Q: The target is a DNA uptake protein from Idiomarinaceae, and the binder is a nanobody, numbered sequentially rather than by an antibody scheme.

Target: MKFKMLPIVLASFIGFSAHAMPTVSPSPIALQAEAQTGVNINTASAQEIASALVGIGIKKAEKLIEVREQLGGFTEVEQLLDVKGIGLKTLEKNRSNIRLN

Starting binder: EVQLLESGGGEVQPGGSLRLSCAASGFTISSYAMSWYRQAPGKQREWVSYIGRSGYTDYAESVKGRFTISRDNAKNTLYLQMSSLRAEDTAVYYCAKDEGGYAGTKYEESADVWGQGTLVTVKP

How does the binder sit?

A: All structures and binding effects here are computational predictions, not experimental measurements. In the binder's CDR2, Tyr50 and Ser54 hydrogen-bond to target Asp82, while Tyr56 rests against target Val67, Gln70 and Asp82. Binder Thr57 bonds through its backbone to target Gln70, and binder Asp58 forms a salt bridge with target Lys63. In CDR3, Tyr102 and Thr105 lie against target Lys84 and Gly85, respectively.

Q: Explain what p.Tyr50Ala/p.Gly52Arg does to binding.

A: It impairs predicted binding, so the start remains the incumbent, the best design so far. Alanine cannot make tyrosine's hydrogen bond to target Asp82, and arginine adds bulk where glycine only grazed that residue. No reliable pose emerges, and neither edit can be blamed alone.

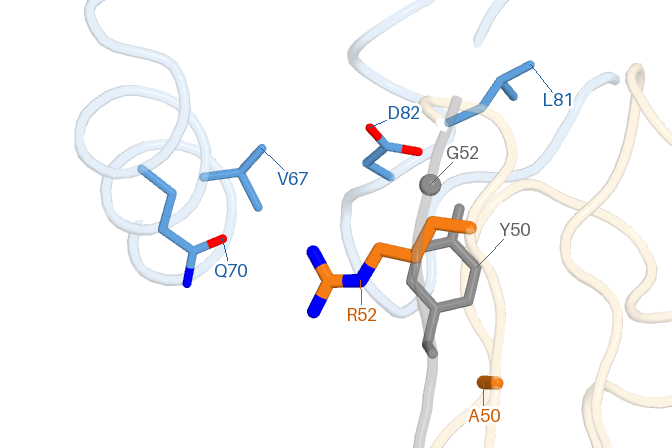
Binder edits p.Tyr50Ala/p.Gly52Arg, with old side chains gray, new ones orange, and target Val67, Gln70, Leu81 and Asp82 blue. Here and below, any dashes link polar atoms that lie close in one sampled model; some don't hold up in repeat predictions, and the text doesn't count them.

Q: Following p.Ala103Gly/p.Thr105Pro, how does the binder compare with the incumbent?

A: It is predicted to bind better, and both edits carry forward. Pro105 rests on target Lys84, whereas threonine met target Gly85. Gly103 brushes the same lysine, where alanine had no stable contact. Flexible glycine and rigid proline may together reshape CDR3 favorably.

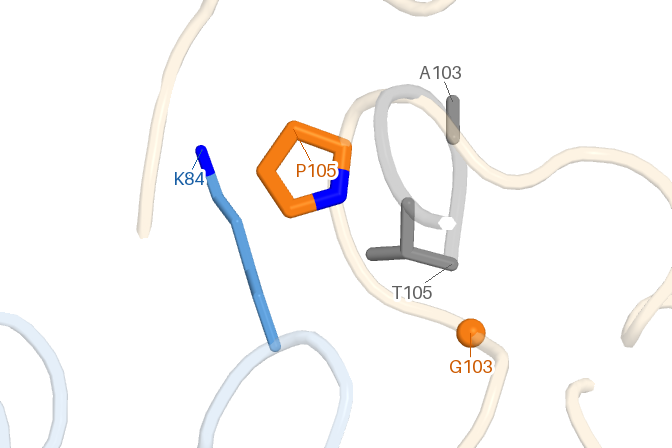
Edits p.Ala103Gly/p.Thr105Pro near target Lys84, with the old binder laid onto the new pose.

Q: Does the p.Gly101Gln mutant bind more tightly or more loosely?

A: More tightly, by prediction, and it becomes the incumbent. Glycine skimmed target Leu81, Val83 and Gly87; glutamine skims target Gly87 and Leu88. Such faint contacts do not explain the gain.

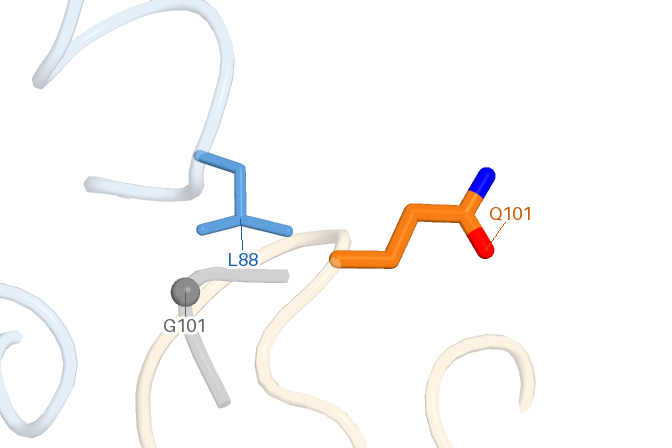
Edit p.Gly101Gln near target Leu88, with the old binder laid onto the new pose.

Q: Does p.Tyr50Arg/p.Tyr107Phe enhance binding?

A: No, it reduces predicted binding. Despite its complementary charge, Arg50 only grazes target Leu81 and Asp82, losing tyrosine's hydrogen bond. Phe107 loses the contact Tyr107 had with target Lys84. The pose shifts and binder Arg53 gains a backbone bond to target Asp82, apparently too little to compensate.

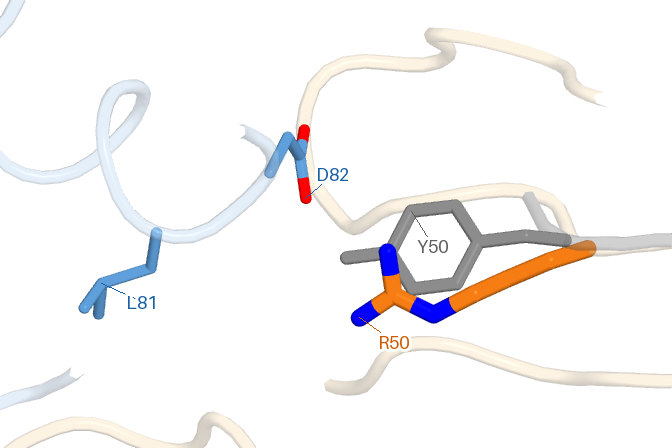
Edit p.Tyr50Arg beside target Leu81 and Asp82.

Q: Does p.Tyr102Asn weaken binding?

A: No, predicted binding looks unaffected, and the incumbent stays. Both side chains only brush target Gly85, Ile86 and Gly87, suggesting that the ring contributes little in this design.

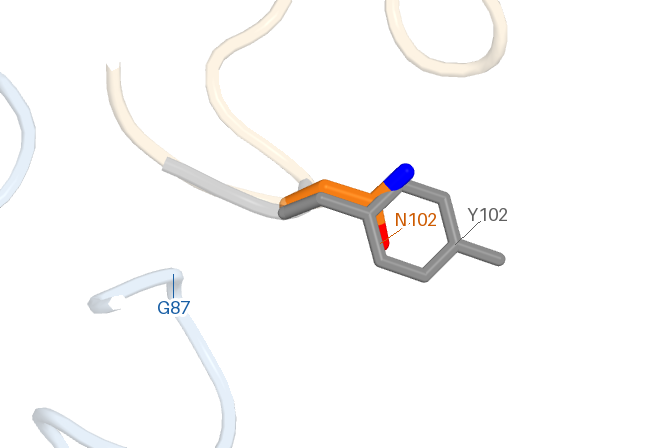
Edit p.Tyr102Asn beside target Gly87.

Q: Explain what p.Gly100Arg does to binding.

A: It impairs modelled binding. Gly100 shared a backbone hydrogen bond with target Leu88, whereas arginine finds no lasting contact. Glycine may permit a backbone shape that this bond needs.

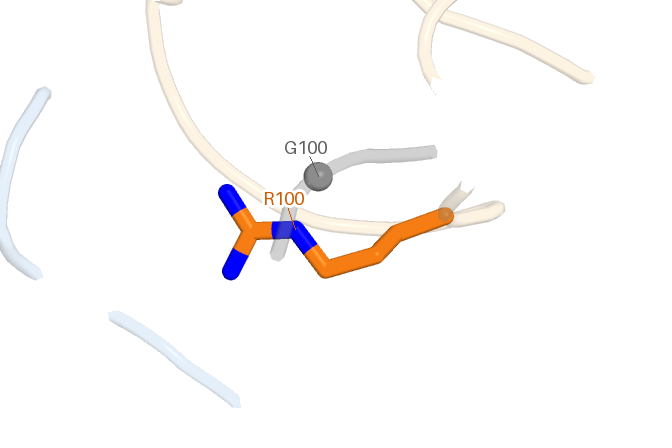
Edit p.Gly100Arg, with the old binder laid onto the new pose and no target residue close enough to draw.

Q: After p.Tyr56His/p.Pro105Asn, how does the binder compare?

A: It is predicted to bind far worse than the incumbent. Tyr56 lay against target Val67, Gln70 and Asp82, and Pro105 against target Lys84. The mutant cannot be placed with confidence, and either edit could be responsible.

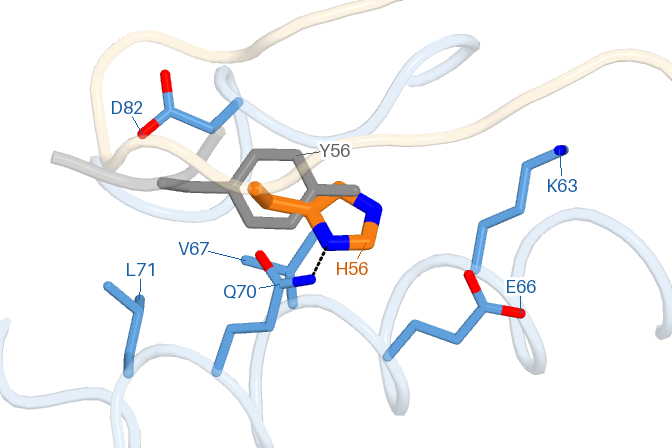
Edit p.Tyr56His among target Val67, Gln70 and Asp82.

Q: Is binding tighter or looser with p.Tyr56Arg?

A: Far looser, the prediction says, with no dependable pose. A flexible, charged arginine is probably a poor substitute for the flat ring spanning target Val67, Gln70 and Asp82, even with acidic residues nearby.

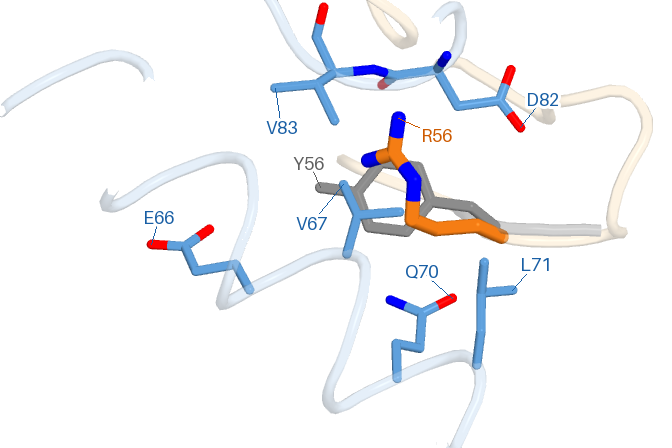
Edit p.Tyr56Arg laid onto the earlier design's pose, near target Glu66, Val67, Gln70 and Asp82.

Q: Does p.Gly104Ser enhance binding?

A: No, it greatly reduces predicted binding. Gly104 made a backbone hydrogen bond with target Leu81, and the mutant has no trustworthy placement. In this particular loop arrangement, a side chain may be hard to accommodate.

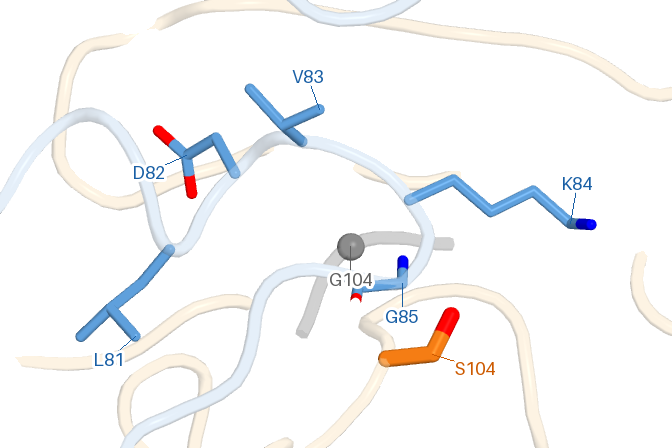
Edit p.Gly104Ser laid onto the earlier design's pose, beside target Leu81 through Gly85.

Q: Does p.Tyr50Asn weaken binding?

A: Yes, it is predicted to. Tyrosine's packing and hydrogen bond with target Asp82 disappear, plausibly because asparagine is too short to reach. Binder Tyr56 gains a hydrogen bond to target Lys63, which seems insufficient to offset that.

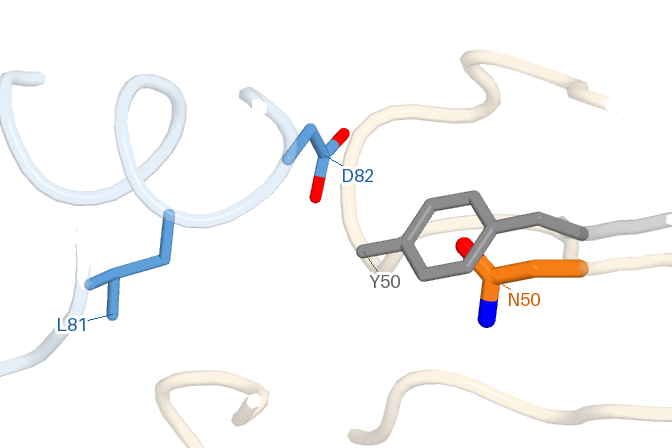
Edit p.Tyr50Asn beside target Leu81 and Asp82.

Q: Explain the effect of p.Ser54Phe.

A: It enhances predicted binding and carries forward. Serine lay against target Leu71 and Gln79 and hydrogen-bonded to target Asp82. Phenylalanine gives up the side-chain bond, keeps the backbone one, and covers target Glu78, Gln79 and Asp82.

The pose shifts: the backbones of binder Arg53 and Gly55 now bond to target Asp82, and binder Tyr56 bonds to target Glu66, while binder Tyr50 and Tyr107 lose their contacts. The broad ring and extra backbone bonding may outweigh those losses.

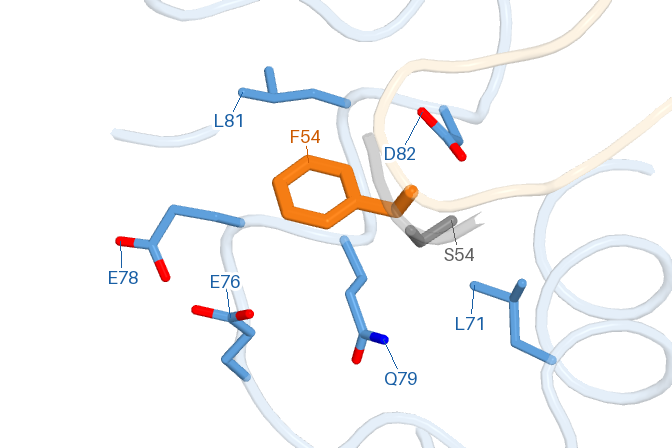
Edit p.Ser54Phe among target Leu71, Glu78, Gln79 and Asp82.

Q: Following p.Tyr56Asn, how does the binder compare with this incumbent?

A: Its computed binding is far worse. Tyr56 hydrogen-bonded to target Glu66 and Asp82 and also lay along target Val67 and Gln70. The mutant's pose is uncertain, but asparagine probably cannot span that surface.

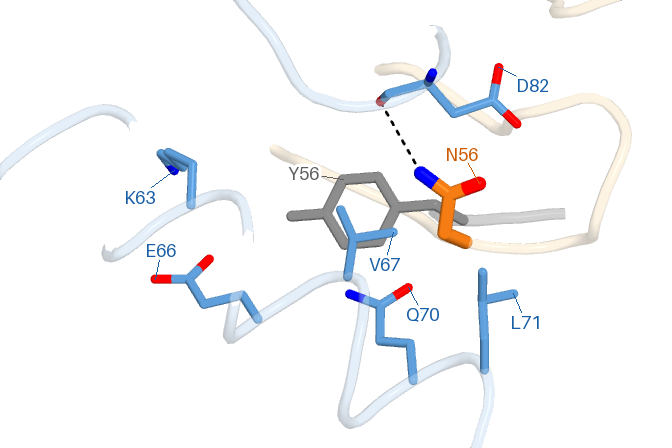
Edit p.Tyr56Asn among target Glu66, Val67, Gln70 and Asp82.

Q: Does the p.Gly55Thr/p.Asp58Phe mutant hold the target more tightly or more loosely?

A: Much more loosely, by prediction, and no reliable pose emerges. Branched threonine might disturb the backbone bond from Gly55 to target Asp82. Phenylalanine removes Asp58's like-charge approach to target Glu66, but also its salt bridge with target Lys63. The edits' effects cannot be separated.

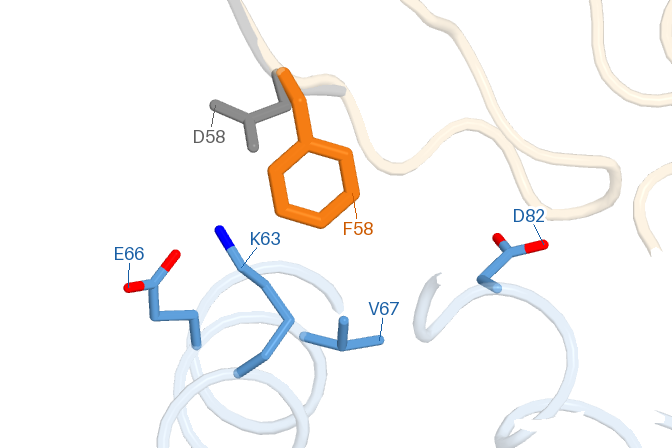
Edit p.Asp58Phe laid onto the earlier design's pose, near target Lys63 and Glu66.

Q: Does p.Tyr56His alone enhance binding?

A: No, it sharply reduces predicted binding. In a shifted pose, histidine still meets target Val67, Gln70 and Asp82, and even hydrogen-bonds to that glutamine. It loses tyrosine's packing and hydrogen bond with target Glu66, suggesting that a ring without tyrosine's reach is not enough.

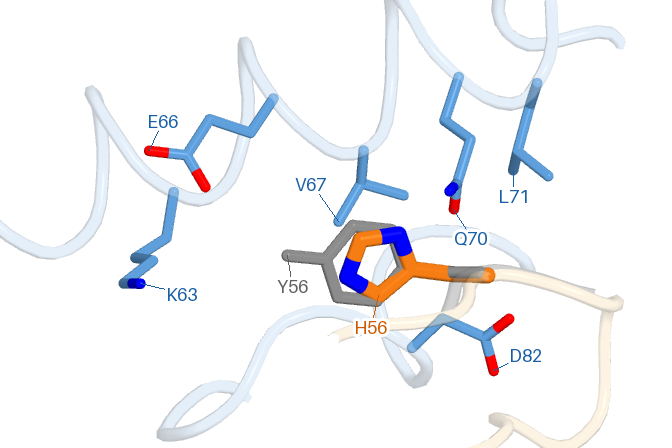
Edit p.Tyr56His among target Glu66, Val67, Gln70 and Asp82.

Q: Does p.Phe54Ser/p.Asp58Ser weaken binding?

A: Yes, predicted binding falls steeply, leaving no credible pose. The edits remove both the ring covering target Glu78, Gln79 and Asp82 and the charge paired with target Lys63. Reverting position 54 likely costs something, so the share due to position 58 is unknown.

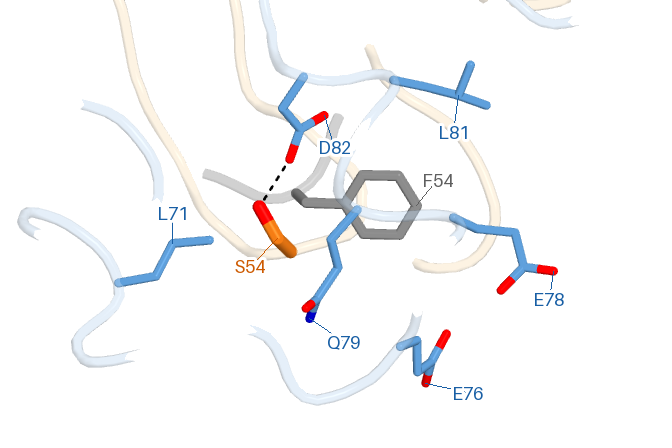
Edit p.Phe54Ser beside target Glu78, Gln79 and Asp82.

Q: Explain what p.Gly104Tyr/p.Pro105Tyr does.

A: It severely impairs modelled binding. Gly104 brushed target Lys84 and Pro105 rested on it. Now Tyr104 has no stable contact, and Tyr105 merely grazes target Lys60 and Gly85. Binder Tyr50 gains a bond to the backbone of target Asp82, but adjacent bulky rings may fit CDR3 poorly.

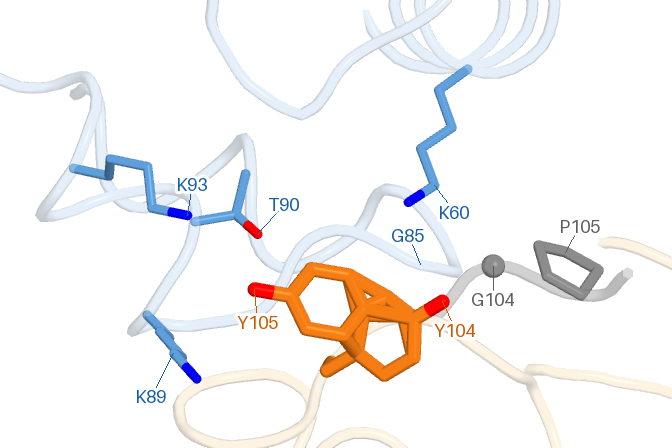
Edits p.Gly104Tyr/p.Pro105Tyr near target Lys60 and Gly85, with the old binder laid onto the new pose.

Q: Following p.Tyr102Glu/p.Gly104Ser, how does the binder compare?

A: It is predicted to bind better than the incumbent, and both edits are kept. Tyr102 had no lasting contact, whereas Glu102 hydrogen-bonds to the backbone of target Gly87, Leu88, Lys89 and Thr90, and to that threonine's side chain. A target helix begins here, and exposed backbone NH groups at a helix start typically suit a carboxylate.

Ser104 brushes target Lys84, as glycine did, and also target Gly85. Binder Tyr50, Tyr56 and Gly103 gain contacts with target Asp82, Lys63 and Lys60, respectively, while binder Pro105 leaves target Lys84. Serine may be tolerated now because position 104 had already lost its bond to target Leu81. Glutamate's contacts are suggestive, but neither edit is isolated in this setting.

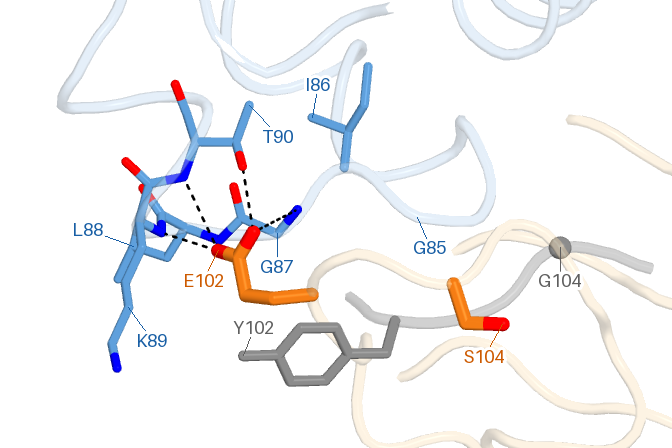
Edits p.Tyr102Glu/p.Gly104Ser beside target Gly85 through Thr90, with the old binder laid onto the new pose.

Q: On this incumbent, does p.Tyr56Asn make binding tighter or looser?

A: Far looser, as modelled. Asparagine bonds to target Gln70 and still contacts target Asp82, but loses tyrosine's contacts with target Lys63, Glu66 and Val67. Binder Trp47 and Tyr50 gain contacts with target Lys84, while binder Thr57 and Gly103 lose hydrogen bonds, so the disturbance appears to reach CDR3.

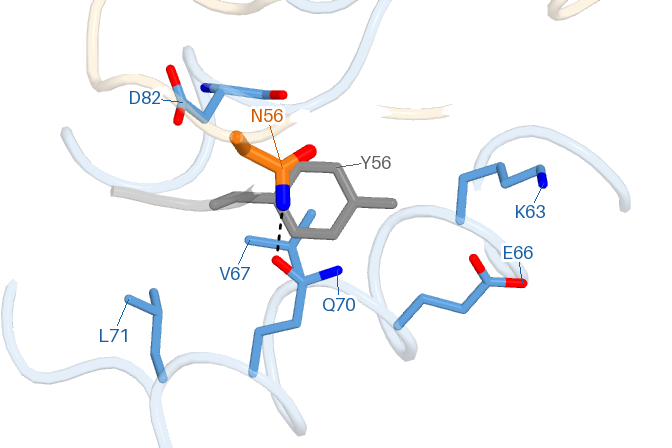
Edit p.Tyr56Asn among target Lys63, Glu66, Val67, Gln70 and Asp82.

Q: Does p.Tyr56Ser enhance binding?

A: No, it reduces predicted binding. Serine stays against target Val67, Gln70 and Asp82 but loses target Lys63 and Glu66. Its added hydrogen bond to target Asp82 may explain why it costs less than the larger asparagine.

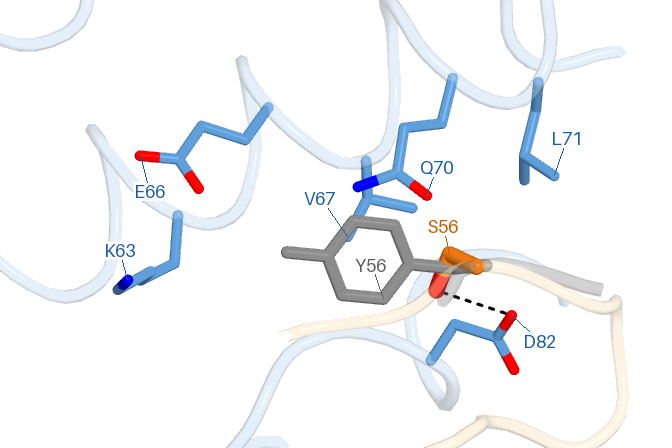
Edit p.Tyr56Ser among target Lys63, Glu66, Val67, Gln70 and Asp82.

Q: Which design is best overall?

A: The one carrying p.Ser54Phe/p.Gly101Gln/p.Tyr102Glu/p.Ala103Gly/p.Gly104Ser/p.Thr105Pro. It is predicted to bind far better than the start, with a confidently modelled interface.

Final binder: EVQLLESGGGEVQPGGSLRLSCAASGFTISSYAMSWYRQAPGKQREWVSYIGRFGYTDYAESVKGRFTISRDNAKNTLYLQMSSLRAEDTAVYYCAKDEGQEGSPKYEESADVWGQGTLVTVKP

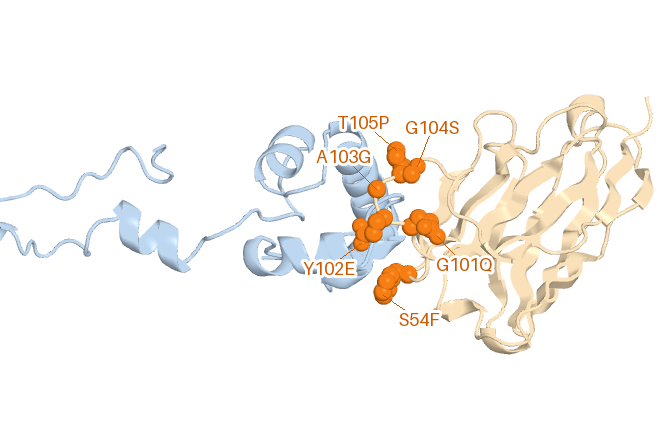
The whole final complex, with the target pale blue, the binder pale orange, and side chains that differ from the start as orange spheres.

Q: What does this target want from a binder?

A: The predictions favor a CDR2 whose backbone, from Arg53 through Tyr56, hydrogen-bonds to target Asp82. They favor phenylalanine at binder position 54, over target Glu78 and Gln79, and most clearly tyrosine at 56, whose ring lies along a target helix and whose hydroxyl can reach target Glu66. Binder Tyr50 and the acidic Asp58, paired with target Lys63, also look worth keeping, although Tyr50 is varied only in earlier poses and Asp58 never alone.

In CDR3, they favor glycine at 100, glutamine at 101, and Gly103 together with Pro105. They also favor Glu102, capping the target helix beside Gly87, together with Ser104. Binder Asp98, Tyr107 and Ser110 meet target Lys84 with an opposite charge, a ring and a hydrogen bond.

They argue against shortening or replacing Tyr56, placing arginine at binder positions 50, 56 or 100, and putting bulky rings at both 104 and 105. They also discourage replacing a glycine while its backbone bonds to the target, though the same edit may be tolerated once the loop sits differently.